The site on this target, a thiopeptide-type bacteriocin biosynthesis domain-containing protein from Streptomycetaceae, mixes aromatic rings with charged side chains across helices and loops. A binder has to fit that uneven surface while compensating any polar group that it takes out of water. The binder here is a 65-residue minibinder. Every verdict on binding comes from a computed assessment of a modelled interface, so neither structures nor outcomes are measurements.

Target sequence: MNDNGDPDDAVLLAQLDTTPGRADAWERLLAAADEFASRPHAEDDVRWEMPRRQPDGSMSFGRPVYGERVDRARRALSEVGAVTPAYHWTRHVPPRLPDDGSPLPPADAMRLATHIVRGERFGDGHIGKALEQGILQAVLASLATWHRDHQDHRDRSRG

Starting binder, the first running best: DYRVEIEGVDEEELDRELRRALRRNRREMREEARRMGQRYVWVRVKIIDKATGMILIKHRKVYVG

Predicted complex (target, then binder):
Amino acid sequence: MNDNGDPDDAVLLAQLDTTPGRADAWERLLAAADEFASRPHAEDDVRWEMPRRQPDGSMSFGRPVYGERVDRARRALSEVGAVTPAYHWTRHVPPRLPDDGSPLPPADAMRLATHIVRGERFGDGHIGKALEQGILQAVLASLATWHRDHQDHRDRSRG
Amino acid sequence: DYRVEIEGVDEEELDRELRRALRRNRREMREEARRMGQRYVWVRVKIIDKATGMILIKHRKVYVG
């Protein structure tokens, strides 16, 4: 175990639940990855609710309400184990997307998913920022690729 | 705004400190809810991690009776 709450990549990837009981969750994750790959942004992905009028007449920052496809993506990330308490997100700067456009490594996708989903409990807009920056889309694509690779490996090993 | 200052804590401690801060300010929140004719208020909580400089802002619905 890594003493600073950031396990090695192999330890993180072991948190992904590939048992048959999670097959439906993975199918939902793959569908979400395809949706966001086809249309990276949609107007109904985020809506700001309940801005407060300040005494000086200005409007305070409201809270985001996320659309249905965003909610499906966050639930799928949690259900497959990509959102994990094994990574102590409060102690670390989130990984950046690769500068050269190469695929996001799946362990970093898990770190980012954990920042995004668990961080939203304590700070509004983590998910919205990830959408704006292409990070949510990259996280979903990375995990979808990882799952397809492990599906193919399992099929080959049987024959 | 209600401020919660932490120093490099884990998620469980962050949750506890948030709840503590809301309890400390319950009288003010109850008075605000009463002025609005409601049994709840929306509060804006600013969480500051002094060790990392992390700043999180969260809107919370708080029932105060």
């Amino acid at each position: 175990m890594n003493d600073n709450g950031d396990p090695d990549d192999a330890v993180l990837l072991a948190q992904l639940d590939t048992t048959p009981g999670r097959a439906d969750a993975w199918e939902r994750l793959l569908a979400a990855a395809d949706e966001f790959a086809s249309r990276p942004h949609a107007e109904d992905d985020v809506r700001w609710e309940m801005p407060r009028r300040q005494p000086d007449g200005s409007m305070s920052f409201g809270r985001p309400v996320y659309g249905e496809r965003v909610d499906r993506a966050r639930r799928a990330l949690s259900e497959v184990g990509a959102v994990t308490p094994a990574y102590h997100w409060t102690r670390h700067v989130p990984p950046r997307l690769p500068d050269d456009g190469s695929p996001l490594p799946p362990a970093d996708a898990m770190r980012l998913a954990t920042h995004i989903v668990r961080g939203e409990r304590f700070g509004d807009g983590h998910i919205g920022k990830a959408l704006e920056q292409g990070i949510l889309q990259a996280v979903l694509a990375s995990l979808a690729t990882w799952h397809r690779d492990h599906q193919d490996h399992r099929d080959r090993s049987r024959g | 705004d209600y401020r919660v200052e932490i120093e490099g804590v884990d998620e469980e401690e962050l949750d506890r400190e948030l709840r503590r801060a809301l309890r400390r300010n319950r009288r003010e929140m109850r008075e605000e809810a009463r002025r609005m004719g409601q049994r709840y208020v929306w509060v804006r909580v600013k969480i500051i991690d002094k060790a990392t400089g992390m700043i999180l802002i969260k809107h919370r619905k708080v029932y105060v009776g």

## Trial 1: D49F

With D49F, the binder is predicted to grip the target better. On binder strand 2, D49 only grazes target T90, whereas F49 lies against target W89, T90 and F122. A nonpolar side chain probably suits this aromatic patch better than a carboxylate does. The pose also shifts, bringing binder A51 and T52 against target R91 and giving up contact with target R63. The edit is carried forward.

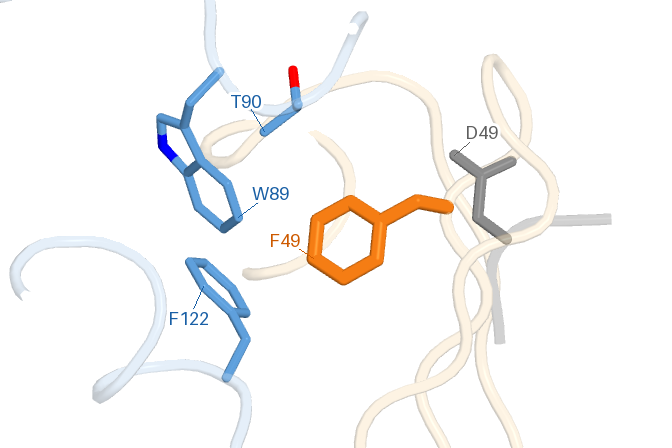
D49F beside target W89, T90 and F122, with the old side chain in gray, the new one in orange and target residues in blue. Here and below, any dashes link polar atoms that lie close in one sampled model; the discussion ignores those that don't recur across predictions.

## Trial 2: H59Y

Applied to the running best, H59Y is predicted to be neutral for binding. On binder strand 4, tyrosine loses histidine's side-chain hydrogen bond to target D124, keeps the backbone one, and rests on target F61 instead of G62. The new packing may offset the lost bond. H59 stays.

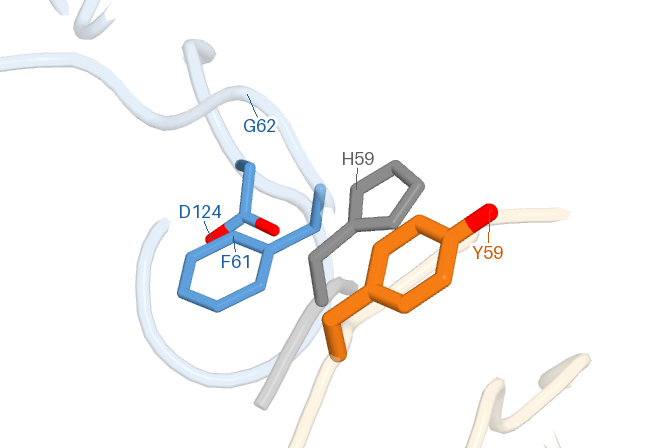
H59Y with target F61, G62 and D124.

## Trial 3: F49Y/K61S

In predicted binding, the F49Y/K61S variant is greatly impaired. Beforehand, binder F49 touches target W89, T90 and F122, while binder K61 on strand 4 has no stable contact. The variant cannot be placed reliably, so its contacts are unknown. The added hydroxyl may fit poorly, or the serine may weaken the strand, but the two effects cannot be separated. Both edits are dropped.

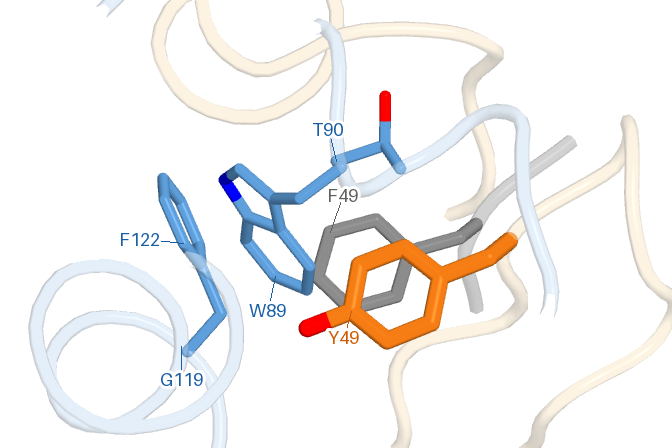
F49Y with target W89, T90, G119 and F122.

## Trial 4: L14S

With L14S, the modelled grip on the target is about the same. On binder helix 1, L14 leans on target F122, which serine hardly reaches. Binder F49 also loses that ring, while binder L56 gains target G119. The leucine contact appears dispensable, but the running best keeps L14.

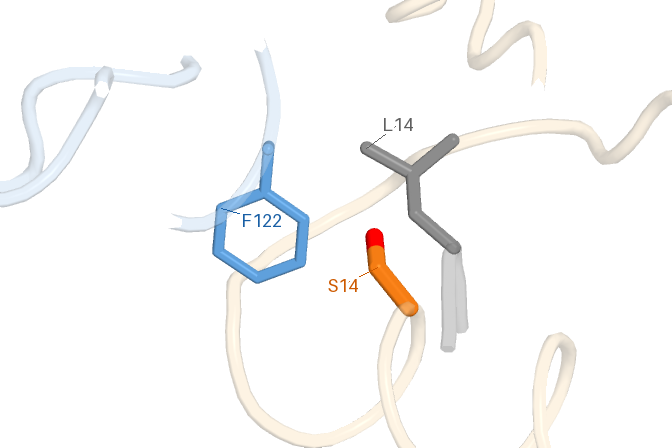
L14S with target F122.

## Trial 5: I57S

I57S is predicted to have little effect on binding. Either residue in this binder loop makes a backbone-to-backbone hydrogen bond with target D124, which may explain the tolerance. Elsewhere, binder D10 gains a salt bridge to target R91, and binder F49 loses target W89 and F122. The edit is not kept.

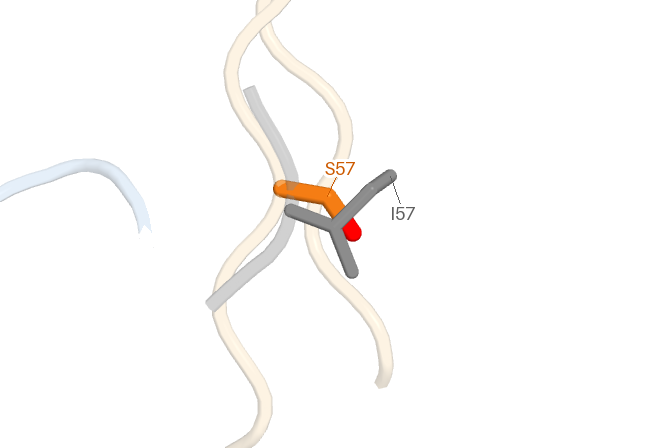
I57S, with no target residue near enough to be drawn.

## Trial 6: D1G

Binding-wise, the D1G variant is predicted to be improved. At the binder's N-terminus, D1 touches target Q54 and hydrogen-bonds to it through the backbone, while glycine scarcely meets it. The contacts do not explain the gain. D1G joins the running best.

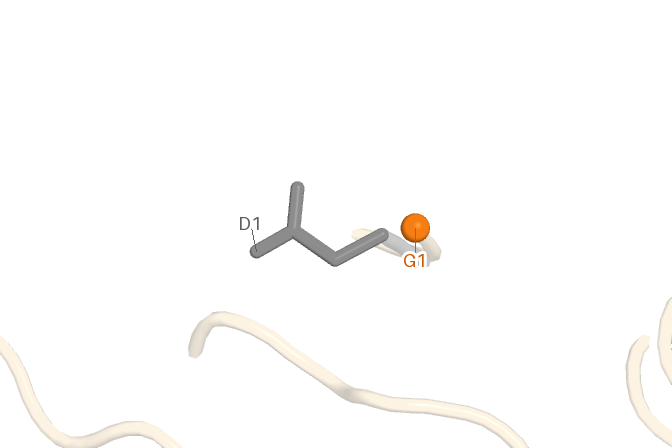
D1G, with the old binder laid onto the new pose and no target residue near enough to be drawn.

## Trial 7: L14M

With L14M, the binder is expected to hold the target about as well as before. Methionine lies against target F122 just as leucine does. Together with the serine result, this suggests that binder position 14 is undemanding. L14 stays.

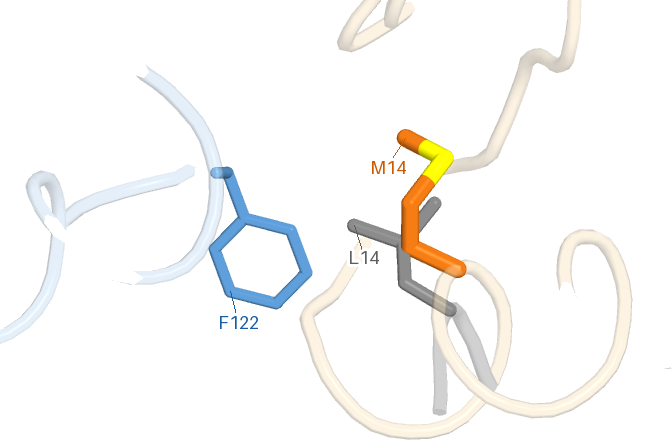
L14M with target F122.

## Trial 8: R60D

Applied to the running best, R60D is predicted to be detrimental to binding. Neither residue makes a lasting target contact from this position on binder strand 4, so the charge reversal probably acts indirectly. Binder F49 loses target W89 and F122, and binder A51 loses target R91, although binder D15 and L56 pick up target F122 and W89, respectively. R60 stays.

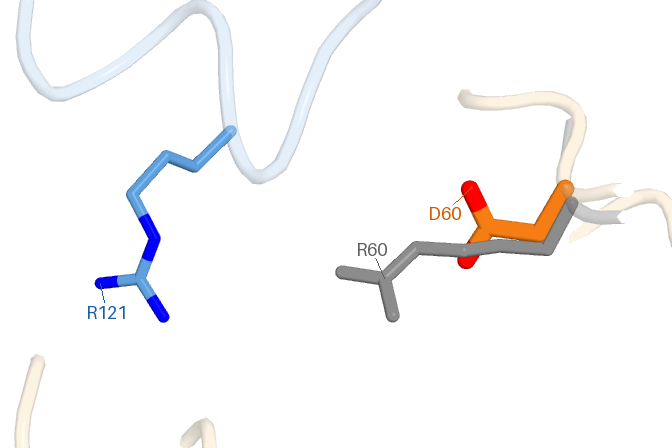
R60D with target R121.

## Trial 9: R3S/F49L

Computed binding is improved in the R3S/F49L variant. Position 3, on binder strand 1, has no stable target contact before or after. Binder L49 keeps target T90 but gives up W89 and F122, while binder L56 gains target W89 and loses G123. A ring at position 49 thus seems unnecessary, though neither edit can be credited alone. Both are carried forward.

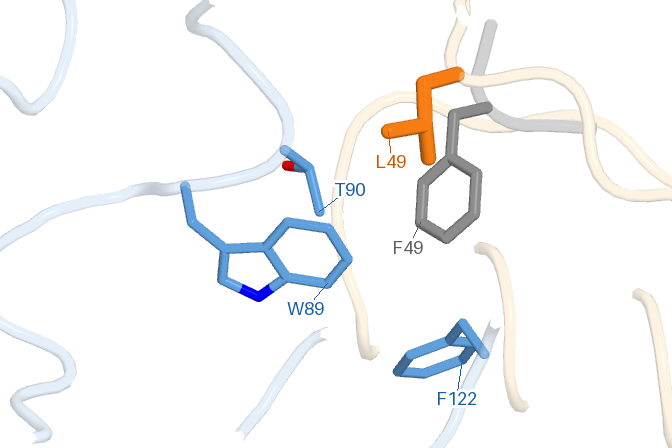
F49L with target W89, T90 and F122.

## Trial 10: G1Q/M54V

With G1Q/M54V, the predicted grip is about the same. At the binder's N-terminus, glutamine reaches target F61, where glycine only brushed target Q54. On binder strand 3, valine loses methionine's contact with target P94. The changes may cancel, or both may matter little. Neither is kept.

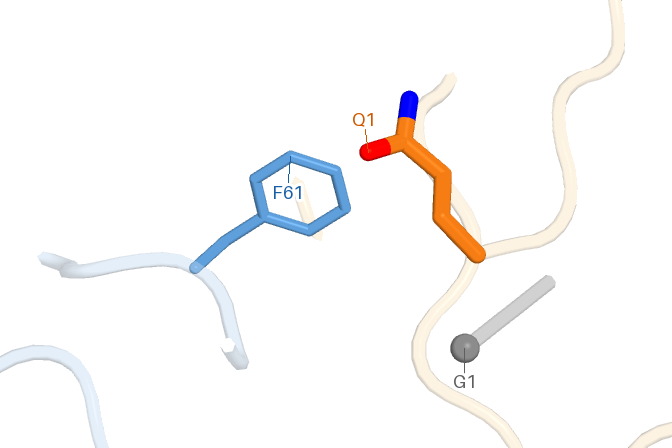
G1Q with target F61.

## Trial 11: L56F/H59D

L56F/H59D is predicted to harm binding. In the binder loop, F56 touches target W89, F122 and H126, as leucine does. Binder D59 gives up histidine's hydrogen bonds to target D124 and instead touches target F61 and bonds to its backbone. Binder I57 also loses its backbone bond to target D124, and binder K58 its packing there. Repulsion between the two aspartates is a plausible cause, though H59D is not tested alone. Both edits are dropped.

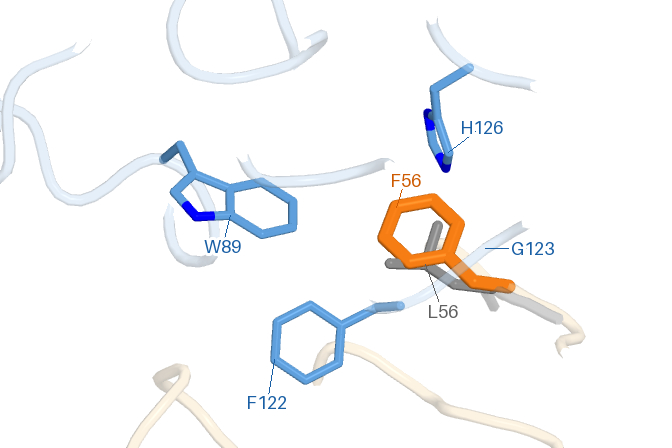
L56F with target W89, F122, G123 and H126.

## Trial 12: I47V/L56P

In modelled binding, the I47V/L56P variant is improved. On binder strand 2, valine largely withdraws from isoleucine's contact with target F122. Binder P56 keeps target H126 and trades W89 and F122 for G123. Other binder residues cover the vacated rings: L49 meets target W89, and I55 meets target F122 as well as H126. Proline may hold the loop in a favorable shape, but its share cannot be separated from valine's. Both edits join the running best.

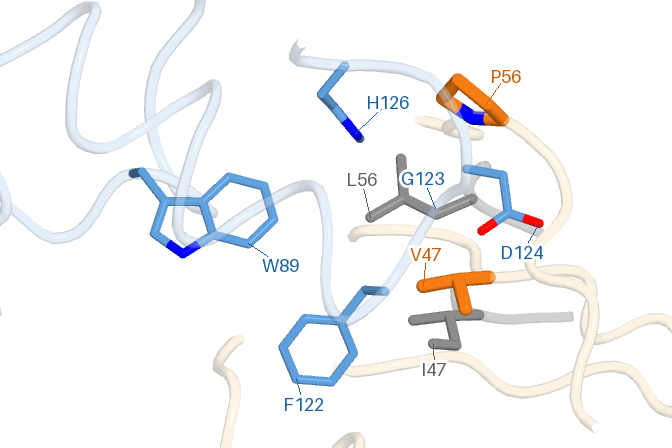
L56P and I47V with target W89, F122, G123, D124 and H126.

## Trial 13: E11K/R44E

With E11K/R44E, the binder is predicted to grip the target far worse. On binder helix 1, E11 forms salt bridges with target R118 and R121, hydrogen-bonds to W89 and touches F122. Binder R44, on strand 2, rests on target F61. No dependable pose emerges for the variant. A lysine facing two arginines is a likely cause, although R44E may contribute. Neither edit is kept.

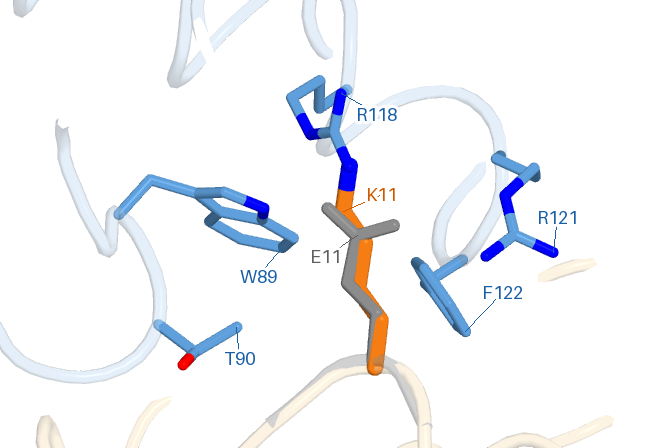
E11K, with the variant laid onto the earlier design's pose, beside target W89, T90, R118, R121 and F122.

## Trial 14: T52H

Applied to the running best, T52H is predicted to be strongly detrimental to binding. On binder strand 3, T52 sits against target H92 and V93. Histidine instead touches target W89 and hydrogen-bonds to the backbone of target W89 and H92. Meanwhile, binder I55 loses target F122 and H126, and binder P56 also loses H126. The larger side chain may displace this loop, costing more than the new bonds return. T52 stays.

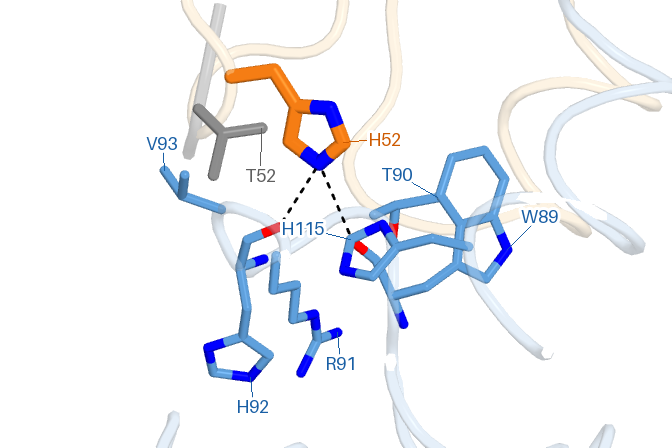
T52H with target W89, T90, R91, H92, V93 and H115.

## Trial 15: D15Y

Binding-wise, the D15Y variant is predicted to be essentially unchanged. On binder helix 1, tyrosine keeps aspartate's contact with target F122 but loses its salt bridge to target R121. That bridge may add little because binder E11 already pairs with the same arginine. D15 stays.

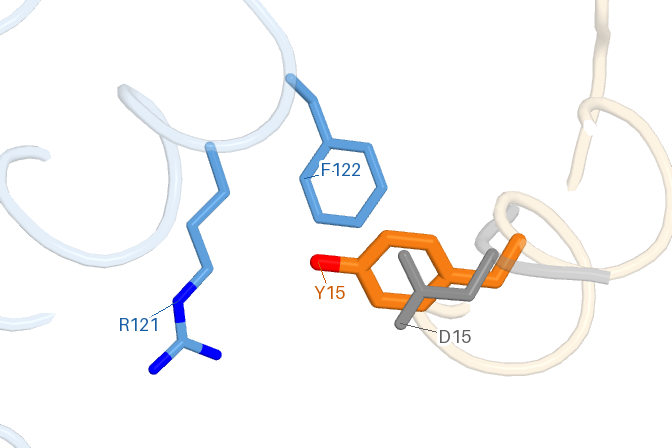
D15Y with target R121 and F122.

## Trial 16: A51E

With A51E, the computed grip is about the same. In this binder loop, glutamate keeps alanine's contact with target R91 and adds a salt bridge to it. Binder T52 also gains contact with that arginine and a hydrogen bond to the backbone of target T90. The cost of taking these polar groups out of water may offset the gains. The edit is not kept.

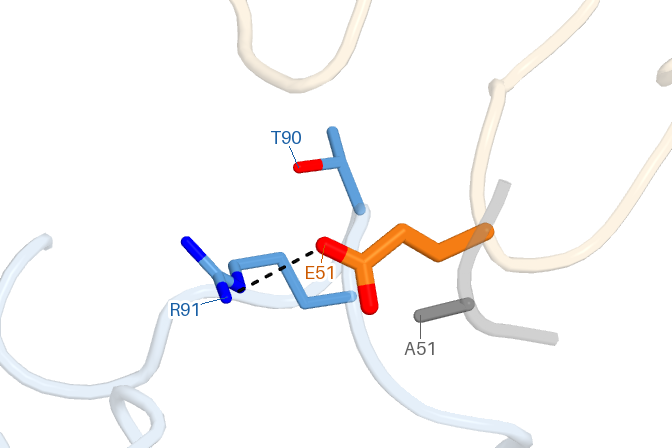
A51E with target T90 and R91.

## The overall best

The best design is the variant from trial 12, which differs from the start by D1G/R3S/I47V/D49L/L56P. Its predicted binding is far better than the start's, and its interface is modelled with confidence.

Final sequence: GYSVEIEGVDEEELDRELRRALRRNRREMREEARRMGQRYVWVRVKVILKATGMIPIKHRKVYVG

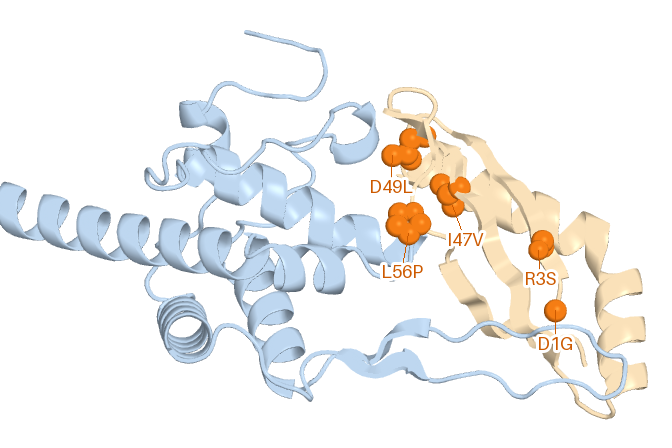
The whole final complex, with the target in pale blue, the binder in pale orange and side chains that differ from the start as orange spheres.

## What this target wants

The predictions favor nonpolar cover for the target's aromatic surface: binder L49 on target W89 and T90, I55 on target F122 and H126, and P56 on target G123 and H126. Nearby, binder position 52 does far better with compact threonine than with histidine.

Two polar anchors accompany this packing in the models. Acidic binder E11 faces target R118 and R121. Target D124 is held by the backbone of binder I57, a salt bridge from binder K58 and hydrogen bonds from binder H59, where tyrosine is also tolerated. Binder positions 14, 15, 51 and 57 accept the substitutions tried, and adding or removing a peripheral salt bridge changes little.

The predictions argue against aspartate at binder positions 49 and 60 and against histidine at 52. Less certainly, because each comes paired with another edit, they also disfavor lysine at 11, tyrosine at 49 and aspartate at 59.